Nanobody design against an Olsenella uli XRE family regulator

The starting design is a 116-residue nanobody that sits with all three CDR loops against an XRE family transcriptional regulator from Olsenella uli. All structures and binding outcomes here are computed from models of the complex, not measured.

Target sequence, possibly a single domain: MGERYKEASDRSADAVAAGPRSTQGERAVHENNLRYLRDKVGLSQVQVAAQLGVSSKTYSSWETGRTELGAERIRALCDLLGCTPNDVLGYRGHTSFAPVTTIEETIVDLYGRLAPNVRMAVLEIMRDSAKKRRPR

Starting design: QVQLVESGGGLVRTGGSLRLSCAASGSISSRYLAKWYRQAPGLQREWIATILPYGRTFYASSVEGRFTGSRENEETVYLYLNNLEPEDTAVYYCEVFDLSTRRDYWGQGTQVTVSS

Co-folded model of the target and the binder:
């Protein structure tokens, strides 16, 4: 489990010790997991910036949350880092379902290649086996 | 409980080739990345390759062009070692990071020894 890249929420005394936060006059911190994801992949900021055709300063401003990411940049980062927009944004709202294992992906792929009559036979076997119940 | 097992190491002459494998003993999500490292005695562990969930790969400059990482099936990650040199002698480790659960898994390592 990696550390979140939430600079203000992790280390800011203002976020923890101060009363109600007033951020009206401050530049908003756009939270994301870019630093974490980039570190896990093993690329430097310079390498990511070069792949995206931007300056290292521009990339750094995204990673620190000083500048907001647009949708096209999020897509490009996902393609480069092998992740999803939810990974970049740290969004977990409607993704609370259990992750699909590699074996489960294989099952779905194989099932999708079966002839229709074979599919029904497989499902019937699985239903019957899963329905096995206690003796009366 | 997922455990990783590396295999395929051994003794090989300079210029030889080996294939290392890293297999999970349990279920991991389909969204994982794998990394290969190596460590010679008395030296720091060195990152050598990253394999992303959709097959994109990155390599350290010390091995680029000679080593190839791949995911050839859903549960096994490989590292092909070509044109081996004595300096490649090390214990090779794999790491799998599951993007969905954010869990890291490490293998115990497999020894590669390259003789002159």
């Amino acid at each position: 489990m990696g550390e979140r890249y939430k600079e203000a929420s992790d280390r800011s005394a203002d976020a923890v010790a101060a009363g109600p936060r007033s951020t009206q006059g401050e530049r908003a911190v756009h939270e994301n997991n870019l630093r974490y994801l980039r570190d896990k992949v093993g690329l430097s900021q310079v390498q990511v910036a070069a792949q995206l055709g931007v300056s290292s300063k521009t990339y750094s401003s995204w990673e620190t949350g000083r500048t907001e990411l647009g949708a096209e940049r999020i897509r490009a980062l996902c393609d480069l880092l092998g992740c999803t927009p939810n990974d970049v944004l740290g969004y977990r709202g409607h993704t609370s379902f259990a992750p699909v294992t590699t074996i489960e992906e294989t099952i779905v792929d194989l099932y999708g290649r079966l002839a229709p009559n074979v599919r029904m036979a497989v499902l019937e076997i699985m239903r019957d086996s899963a329905k096995k119940r206690r003796p009366r | 409980q997922v455990q990783l097992v590396e295999s395929g190491g051994g003794l090989v002459r300079t210029g030889g080739s080996l294939r290392l494998s890293c297999a999970a003993s349990g279920s991991i999500s389909s969204r994982y990345l794998a990394k290969w490292y190596r460590q010679a005695p008395g030296l720091q562990r060195e990152w050598i390759a990253t394999i992303l969930p959709y097959g994109r790969t990155f390599y350290a400059s010390s091995v680029e062009g000679r080593f190839t990482g791949s995911r050839e099936n859903e549960e096994t990650v490989y590292l092909y070692l070509n044109n081996l040199e004595p300096e490649d002698t090390a214990v090779y480790y794999c790491e799998v990071f599951d993007l969905s659960t954010r869990r890291d898994y490490w293998g115990q390592g497999t020894q590669v020894t390259v003789s002159s």

Numbering is sequential along each chain and follows no antibody scheme. The binder's CDR2 lies over target V41, L43 and L80 to G82. CDR3 meets the target helix bearing Y36 and K40, while CDR1 reaches target K40, D87 and the stretch from V100 to E105. Substitutions are always in the binder, and each variant is made from and compared with the best design so far, called the template.

Variant 1. I28L with L52M is a poorer predicted binder. In CDR1, I28 forms a backbone hydrogen bond with target T102, and in CDR2, L52 rests against target V41 and L81. Both replacements are hydrophobic but differently shaped. The variant cannot be placed reliably, so the cause is unclear.

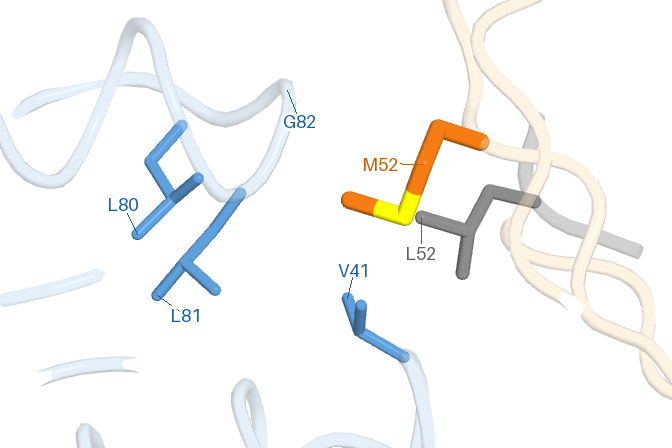
L52M near target V41, L80, L81 and G82, with the old side chain gray, the new one orange and target residues blue. Throughout, dashed lines are the polar contacts of just the one model drawn; a bond that most other predictions lack is treated as absent in the text.

Variant 2. With L33I, L52F and P53Y, predicted binding is weaker. The template's L33 touches target K40, L52 meets target V41 and L81, and P53 lies against target G82. Two aromatic rings might crowd this part of CDR2, but no dependable pose emerges to show it.

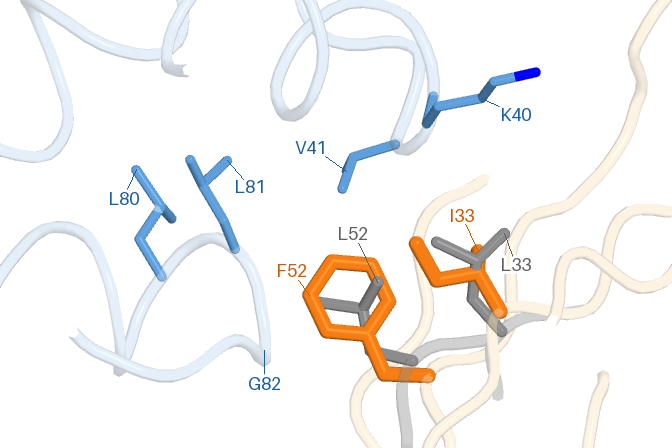
L52F and L33I overlaid on the template's pose, near target K40, V41 and L81.

Variant 3. L99Y is predicted to bind far more tightly. The CDR3 leucine only grazes target L37, G82 and D87. Tyrosine packs against target L37, G82 and C83 and hydrogen bonds to the target's L81 backbone. Its ring apparently fills space that leucine leaves open, while its hydroxyl offers a polar anchor. This variant becomes the template.

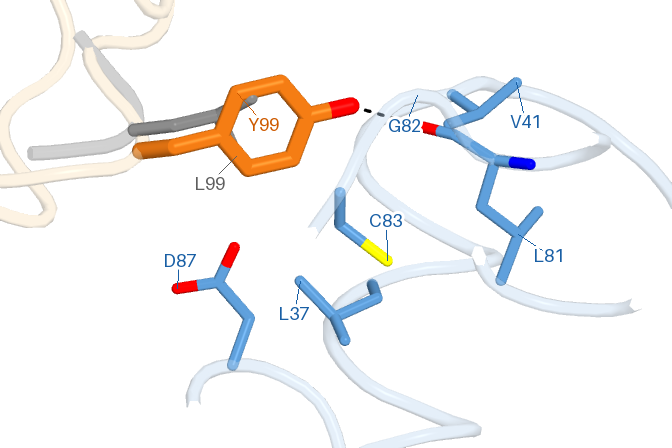
L99Y among target L37, L81, G82 and C83.

Variant 4. S27G with F58L is predicted to weaken binding greatly. In the template, S27 of CDR1 touches target T101, and F58 of CDR2 covers target V41 and L43. Glycine may loosen its loop and leucine may cover less of that hydrophobic surface, though the pose is too uncertain to tell.

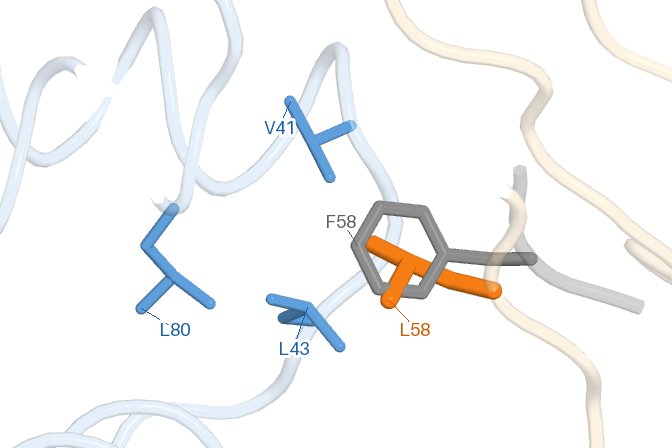
F58L beside target V41, L43 and L80.

Variant 5. F58H leaves predicted binding about the same. Histidine keeps the contact with target L43 but loses target V41, while binder R56 gains a hydrogen bond to the target's D79 backbone. A smaller, more polar ring seems tolerated here. The template stays as it is.

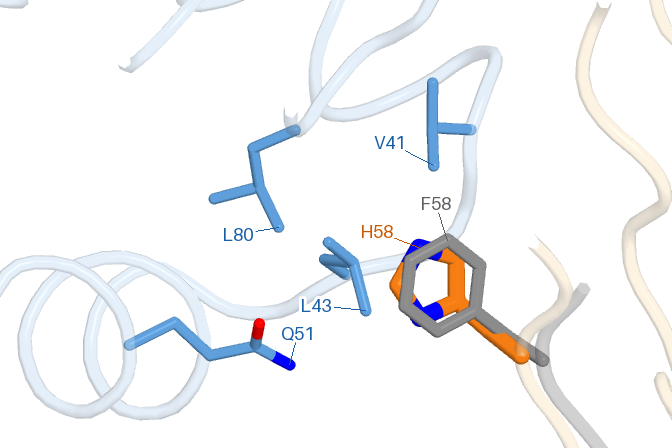
F58H beside target V41, L43, Q51 and L80.

Variant 6. P53Y with R56G is a much poorer predicted binder. These CDR2 residues lie against target G82 and L80, respectively. Losing a rigid proline and introducing a flexible glycine could unsettle the loop, but there is no trustworthy pose to confirm this.

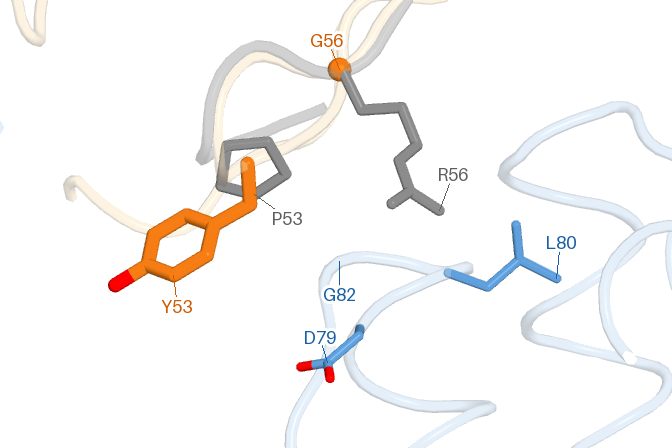
P53Y and R56G overlaid on the template's pose, near target D79, L80 and G82.

Variant 7. S29R is predicted to bind more weakly. The CDR1 serine brushes target P99 to T102, whereas arginine only skims target D109, without forming a salt bridge. Binder R56 gains a hydrogen bond to target Q51. These contacts do not explain the loss.

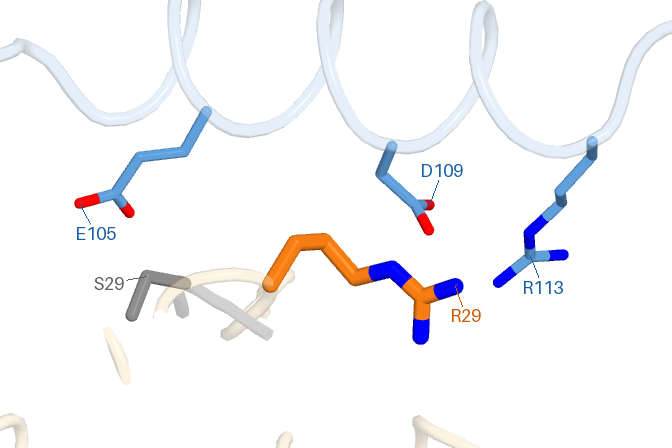
S29R near target E105, D109 and R113, with the template overlaid on the new pose.

Variant 8. For R56Y with S100Y, predicted binding is much weaker. Y56 lies against target L80, as arginine does. In CDR3, S100 touches target P99, but Y100 meets the target's F97 instead, and the binder shifts. The added bulk may be displacing it, though either ring could be responsible.

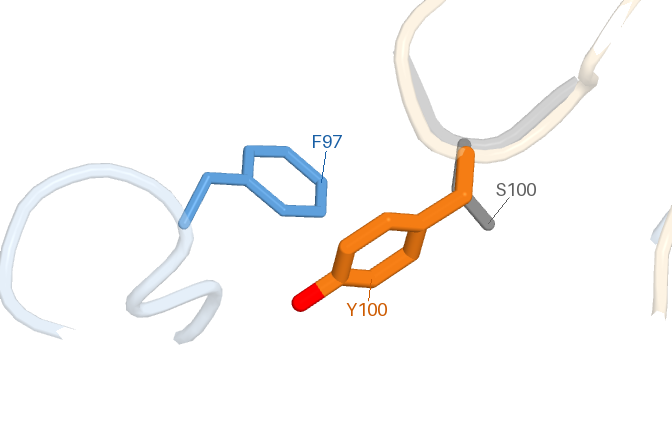
S100Y beside target F97, with the template overlaid on the new pose.

Variant 9. Y32W, R56K and F58H together are predicted to strengthen binding. In CDR1, W32 gives up the tyrosine's contact with target T102 and has no steady partner. K56 stays against target L80. H58 trades target V41 for L80, keeps target L43 and hydrogen bonds to the L80 backbone, which phenylalanine's side chain cannot do. Binder K35, W47 and L52 gain packing against target K40, G42 and G82, respectively, while binder L33 leaves K40. Since F58H alone makes little difference, the gain seems to need at least one of its companions. All three enter the template.

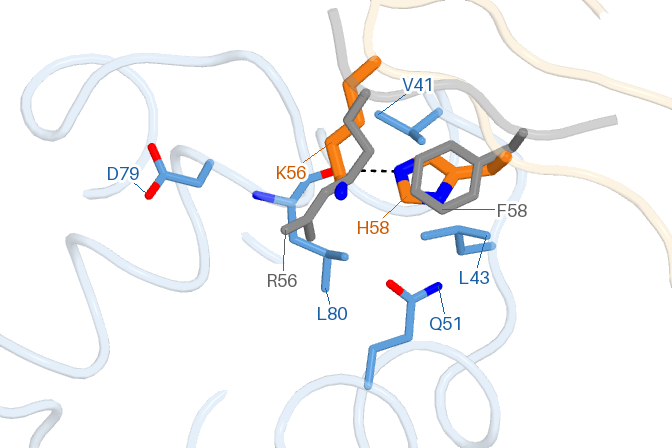
F58H and R56K near target L43, Q51, D79 and L80.

Variant 10. R31Y, L52F and R102Y give a far poorer predicted binder. R31Y removes the CDR1 charge that pairs with target D87, and L52F enlarges a side chain set against target V41, L81 and G82. R102Y removes a CDR3 charge beside target Y36 and R92. With no reliable pose, their effects cannot be separated.

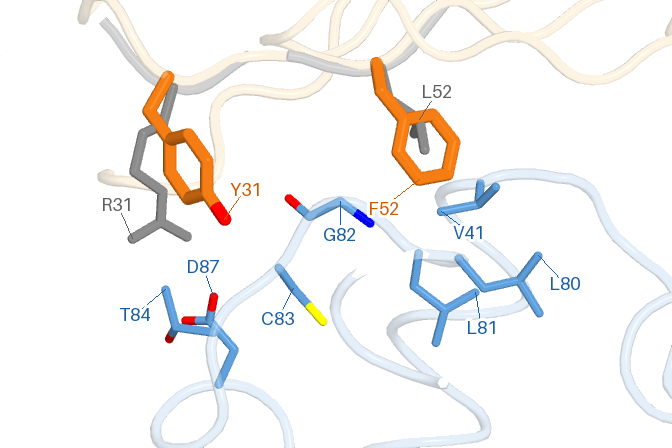
L52F and R31Y overlaid on the template's pose, near target V41, L81, G82 and D87.

Variant 11. S30D, L52N and K56N are predicted to weaken binding sharply. S30 in CDR1 only brushes target V100, T102 and E105, and aspartate could be repelled by that glutamate. The asparagines put short polar groups where L52 and K56 meet target V41, L81 and L80, plausibly a poor match for that hydrophobic surface. The pose is unresolved, so both explanations are tentative.

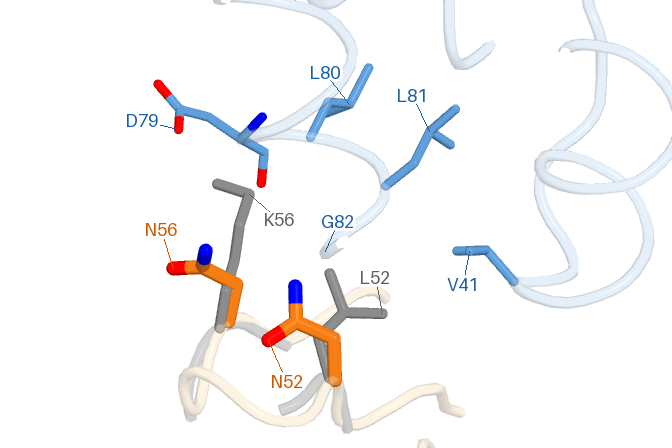
L52N and K56N overlaid on the template's pose, near target V41, L80 and L81.

Variant 12. With R31Y, K56Q and D104E, predicted binding is far weaker. Y31 replaces the salt bridge to target D87 with hydrogen bonds to that residue and to the target backbone at G82 and T84. Q56 slips from target L80, barely reaching it or target D79. In CDR3, E104 keeps the salt bridge to target K40. The binder shifts, and the new hydrogen bonds apparently do not offset what is lost.

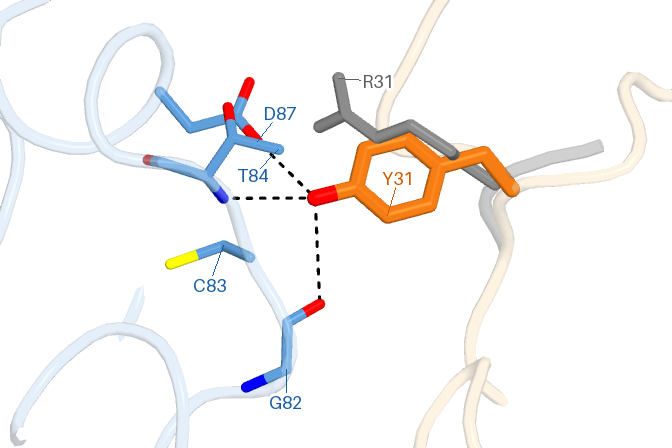
R31Y near target G82, T84 and D87, with the template overlaid on the new pose.

Variant 13. T57V with R102H is a better predicted binder. Neither threonine nor valine at CDR2 position 57 holds a steady target contact. R102 rests against target Y36 but sits near the like charge of target R92. H102 keeps that packing, adds a hydrogen bond to Y36 and, being mostly neutral, probably eases the repulsion. Binder W47 loses touch with target G42. The contacts point toward histidine, although valine could contribute indirectly, and both join the template.

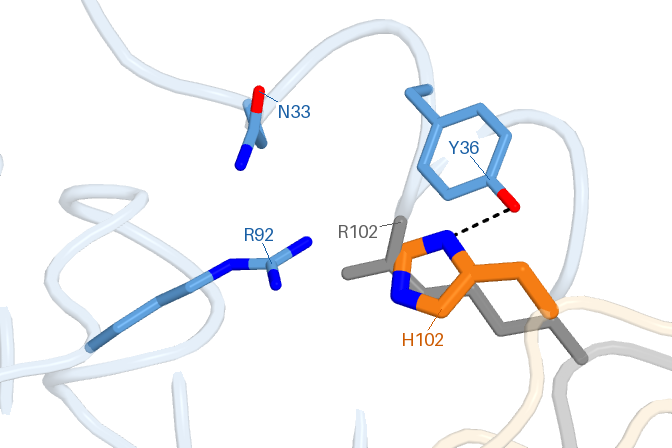
R102H near target N33, Y36 and R92.

Variant 14. R31K with Y99F is predicted to bind more weakly. K31 preserves the salt bridge to target D87. F99 still meets target L37 and C83, but loses target G82 and the hydrogen bond to the L81 backbone, and the pose moves. This suggests that the tyrosine hydroxyl matters, although lysine's shorter reach may also contribute.

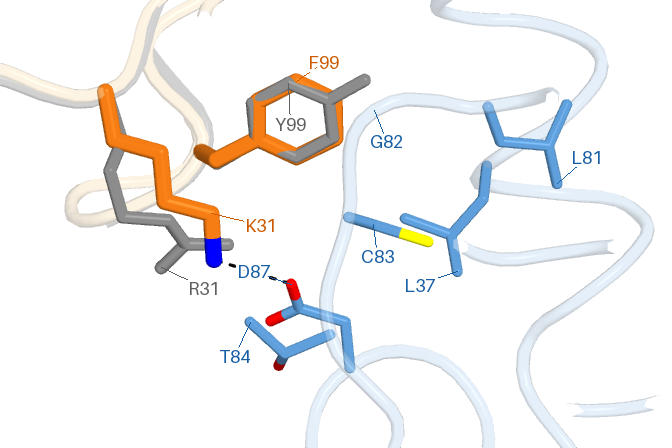
Y99F and R31K near target L37, L81, C83 and D87, with the template overlaid on the new pose.

Variant 15. S30V with L52F makes predicted binding much weaker. S30 has no lasting target contact in this template, whereas L52 nestles against target V41, L81 and G82. Crowding by phenylalanine is a plausible cause, but the variant has no dependable pose and valine cannot be excluded.

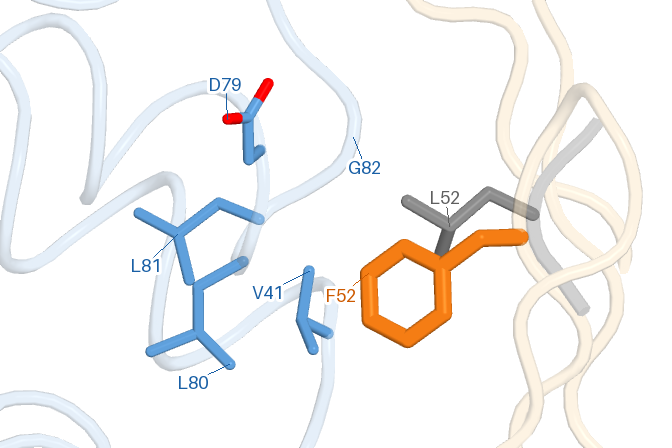
L52F near target V41, L80, L81 and G82.

Variant 16. H58Y with Y99N is predicted to bind far more weakly. Y58 keeps histidine's contacts with target L43 and L80 and adds target V41, but drops the hydrogen bond H58 now makes to target Q51. N99 exchanges the tyrosine's packing and L81 bond for a hydrogen bond to the target's G82 backbone. The binder shifts, losing the contacts of its L33 with target V41 and its K56 with target L80, and the hydrogen bond from its H102 to target Y36. Removing the ring at 99 is the likelier cause, though it is not isolated here.

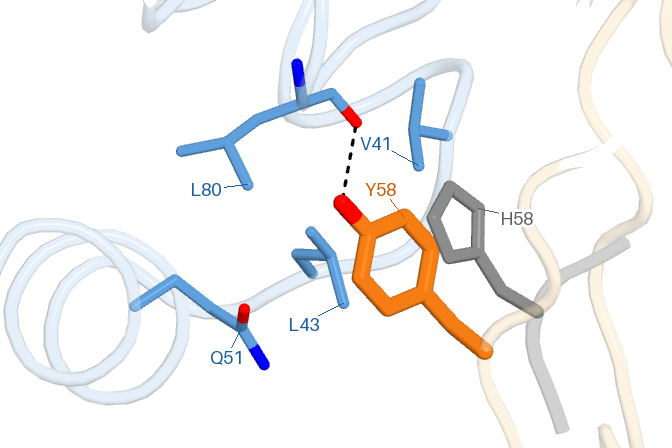
H58Y beside target V41, L43, Q51 and L80.

Variant 17. T50H is a far poorer predicted binder. The CDR2 threonine both presses against target V41 and hydrogen bonds to its backbone. Histidine is probably too large to do the same in that space, although no reliable pose is available to check.

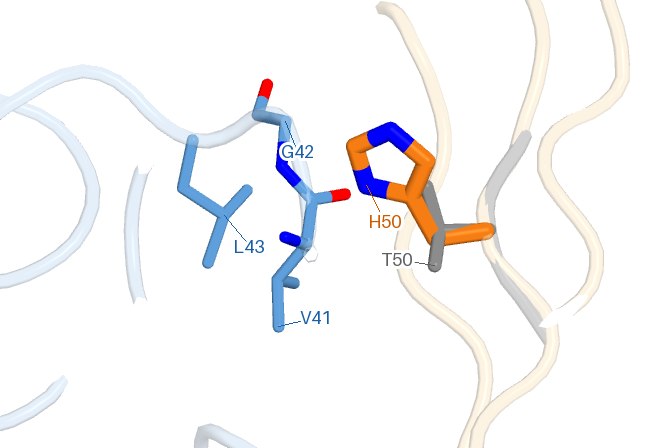
T50H overlaid on the template's pose, near target V41, G42 and L43.

The best design is variant 13, which carries Y32W, R56K, T57V, F58H, L99Y and R102H. It is predicted to bind far more tightly than the starting design, with moderate confidence in the modeled interface.

Final design: QVQLVESGGGLVRTGGSLRLSCAASGSISSRWLAKWYRQAPGLQREWIATILPYGKVHYASSVEGRFTGSRENEETVYLYLNNLEPEDTAVYYCEVFDYSTHRDYWGQGTQVTVSS

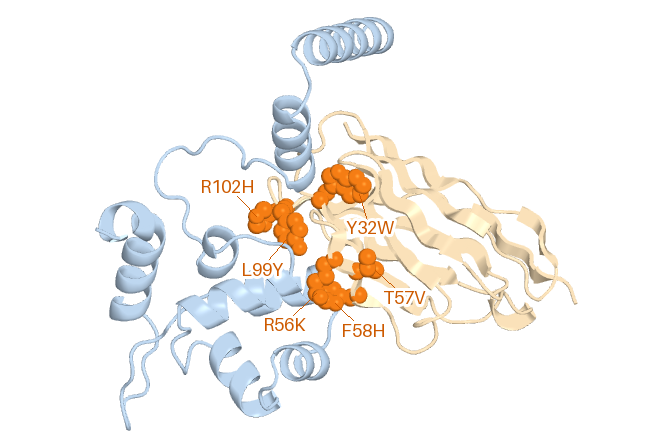
The final complex, with the target pale blue, the binder pale orange and side chains that differ from the start as orange spheres.

The predictions favor a binder that covers the target's hydrophobic surface at L37, V41, L43, L80 and L81 while hydrogen bonding to the nearby backbone. The clearest preferences are tyrosine at binder position 99, which offers both a ring and a hydroxyl, and the small, polar threonine at 50. Evidence from combined substitutions also favors leucine at 52, a long side chain such as lysine at 56, and histidines at 58 and 102. Around these, binder R31 pairs with target D87, binder D104 pairs with target K40, and binder F97 rests against target Y36 and K40.

The predictions argue against histidine at binder position 50 and arginine at 29. Less directly, they disfavor reshaping L52 or P53, shortening residue 56, removing the charge at 31, losing the ring or hydroxyl at 99, and placing a positive charge near target R92.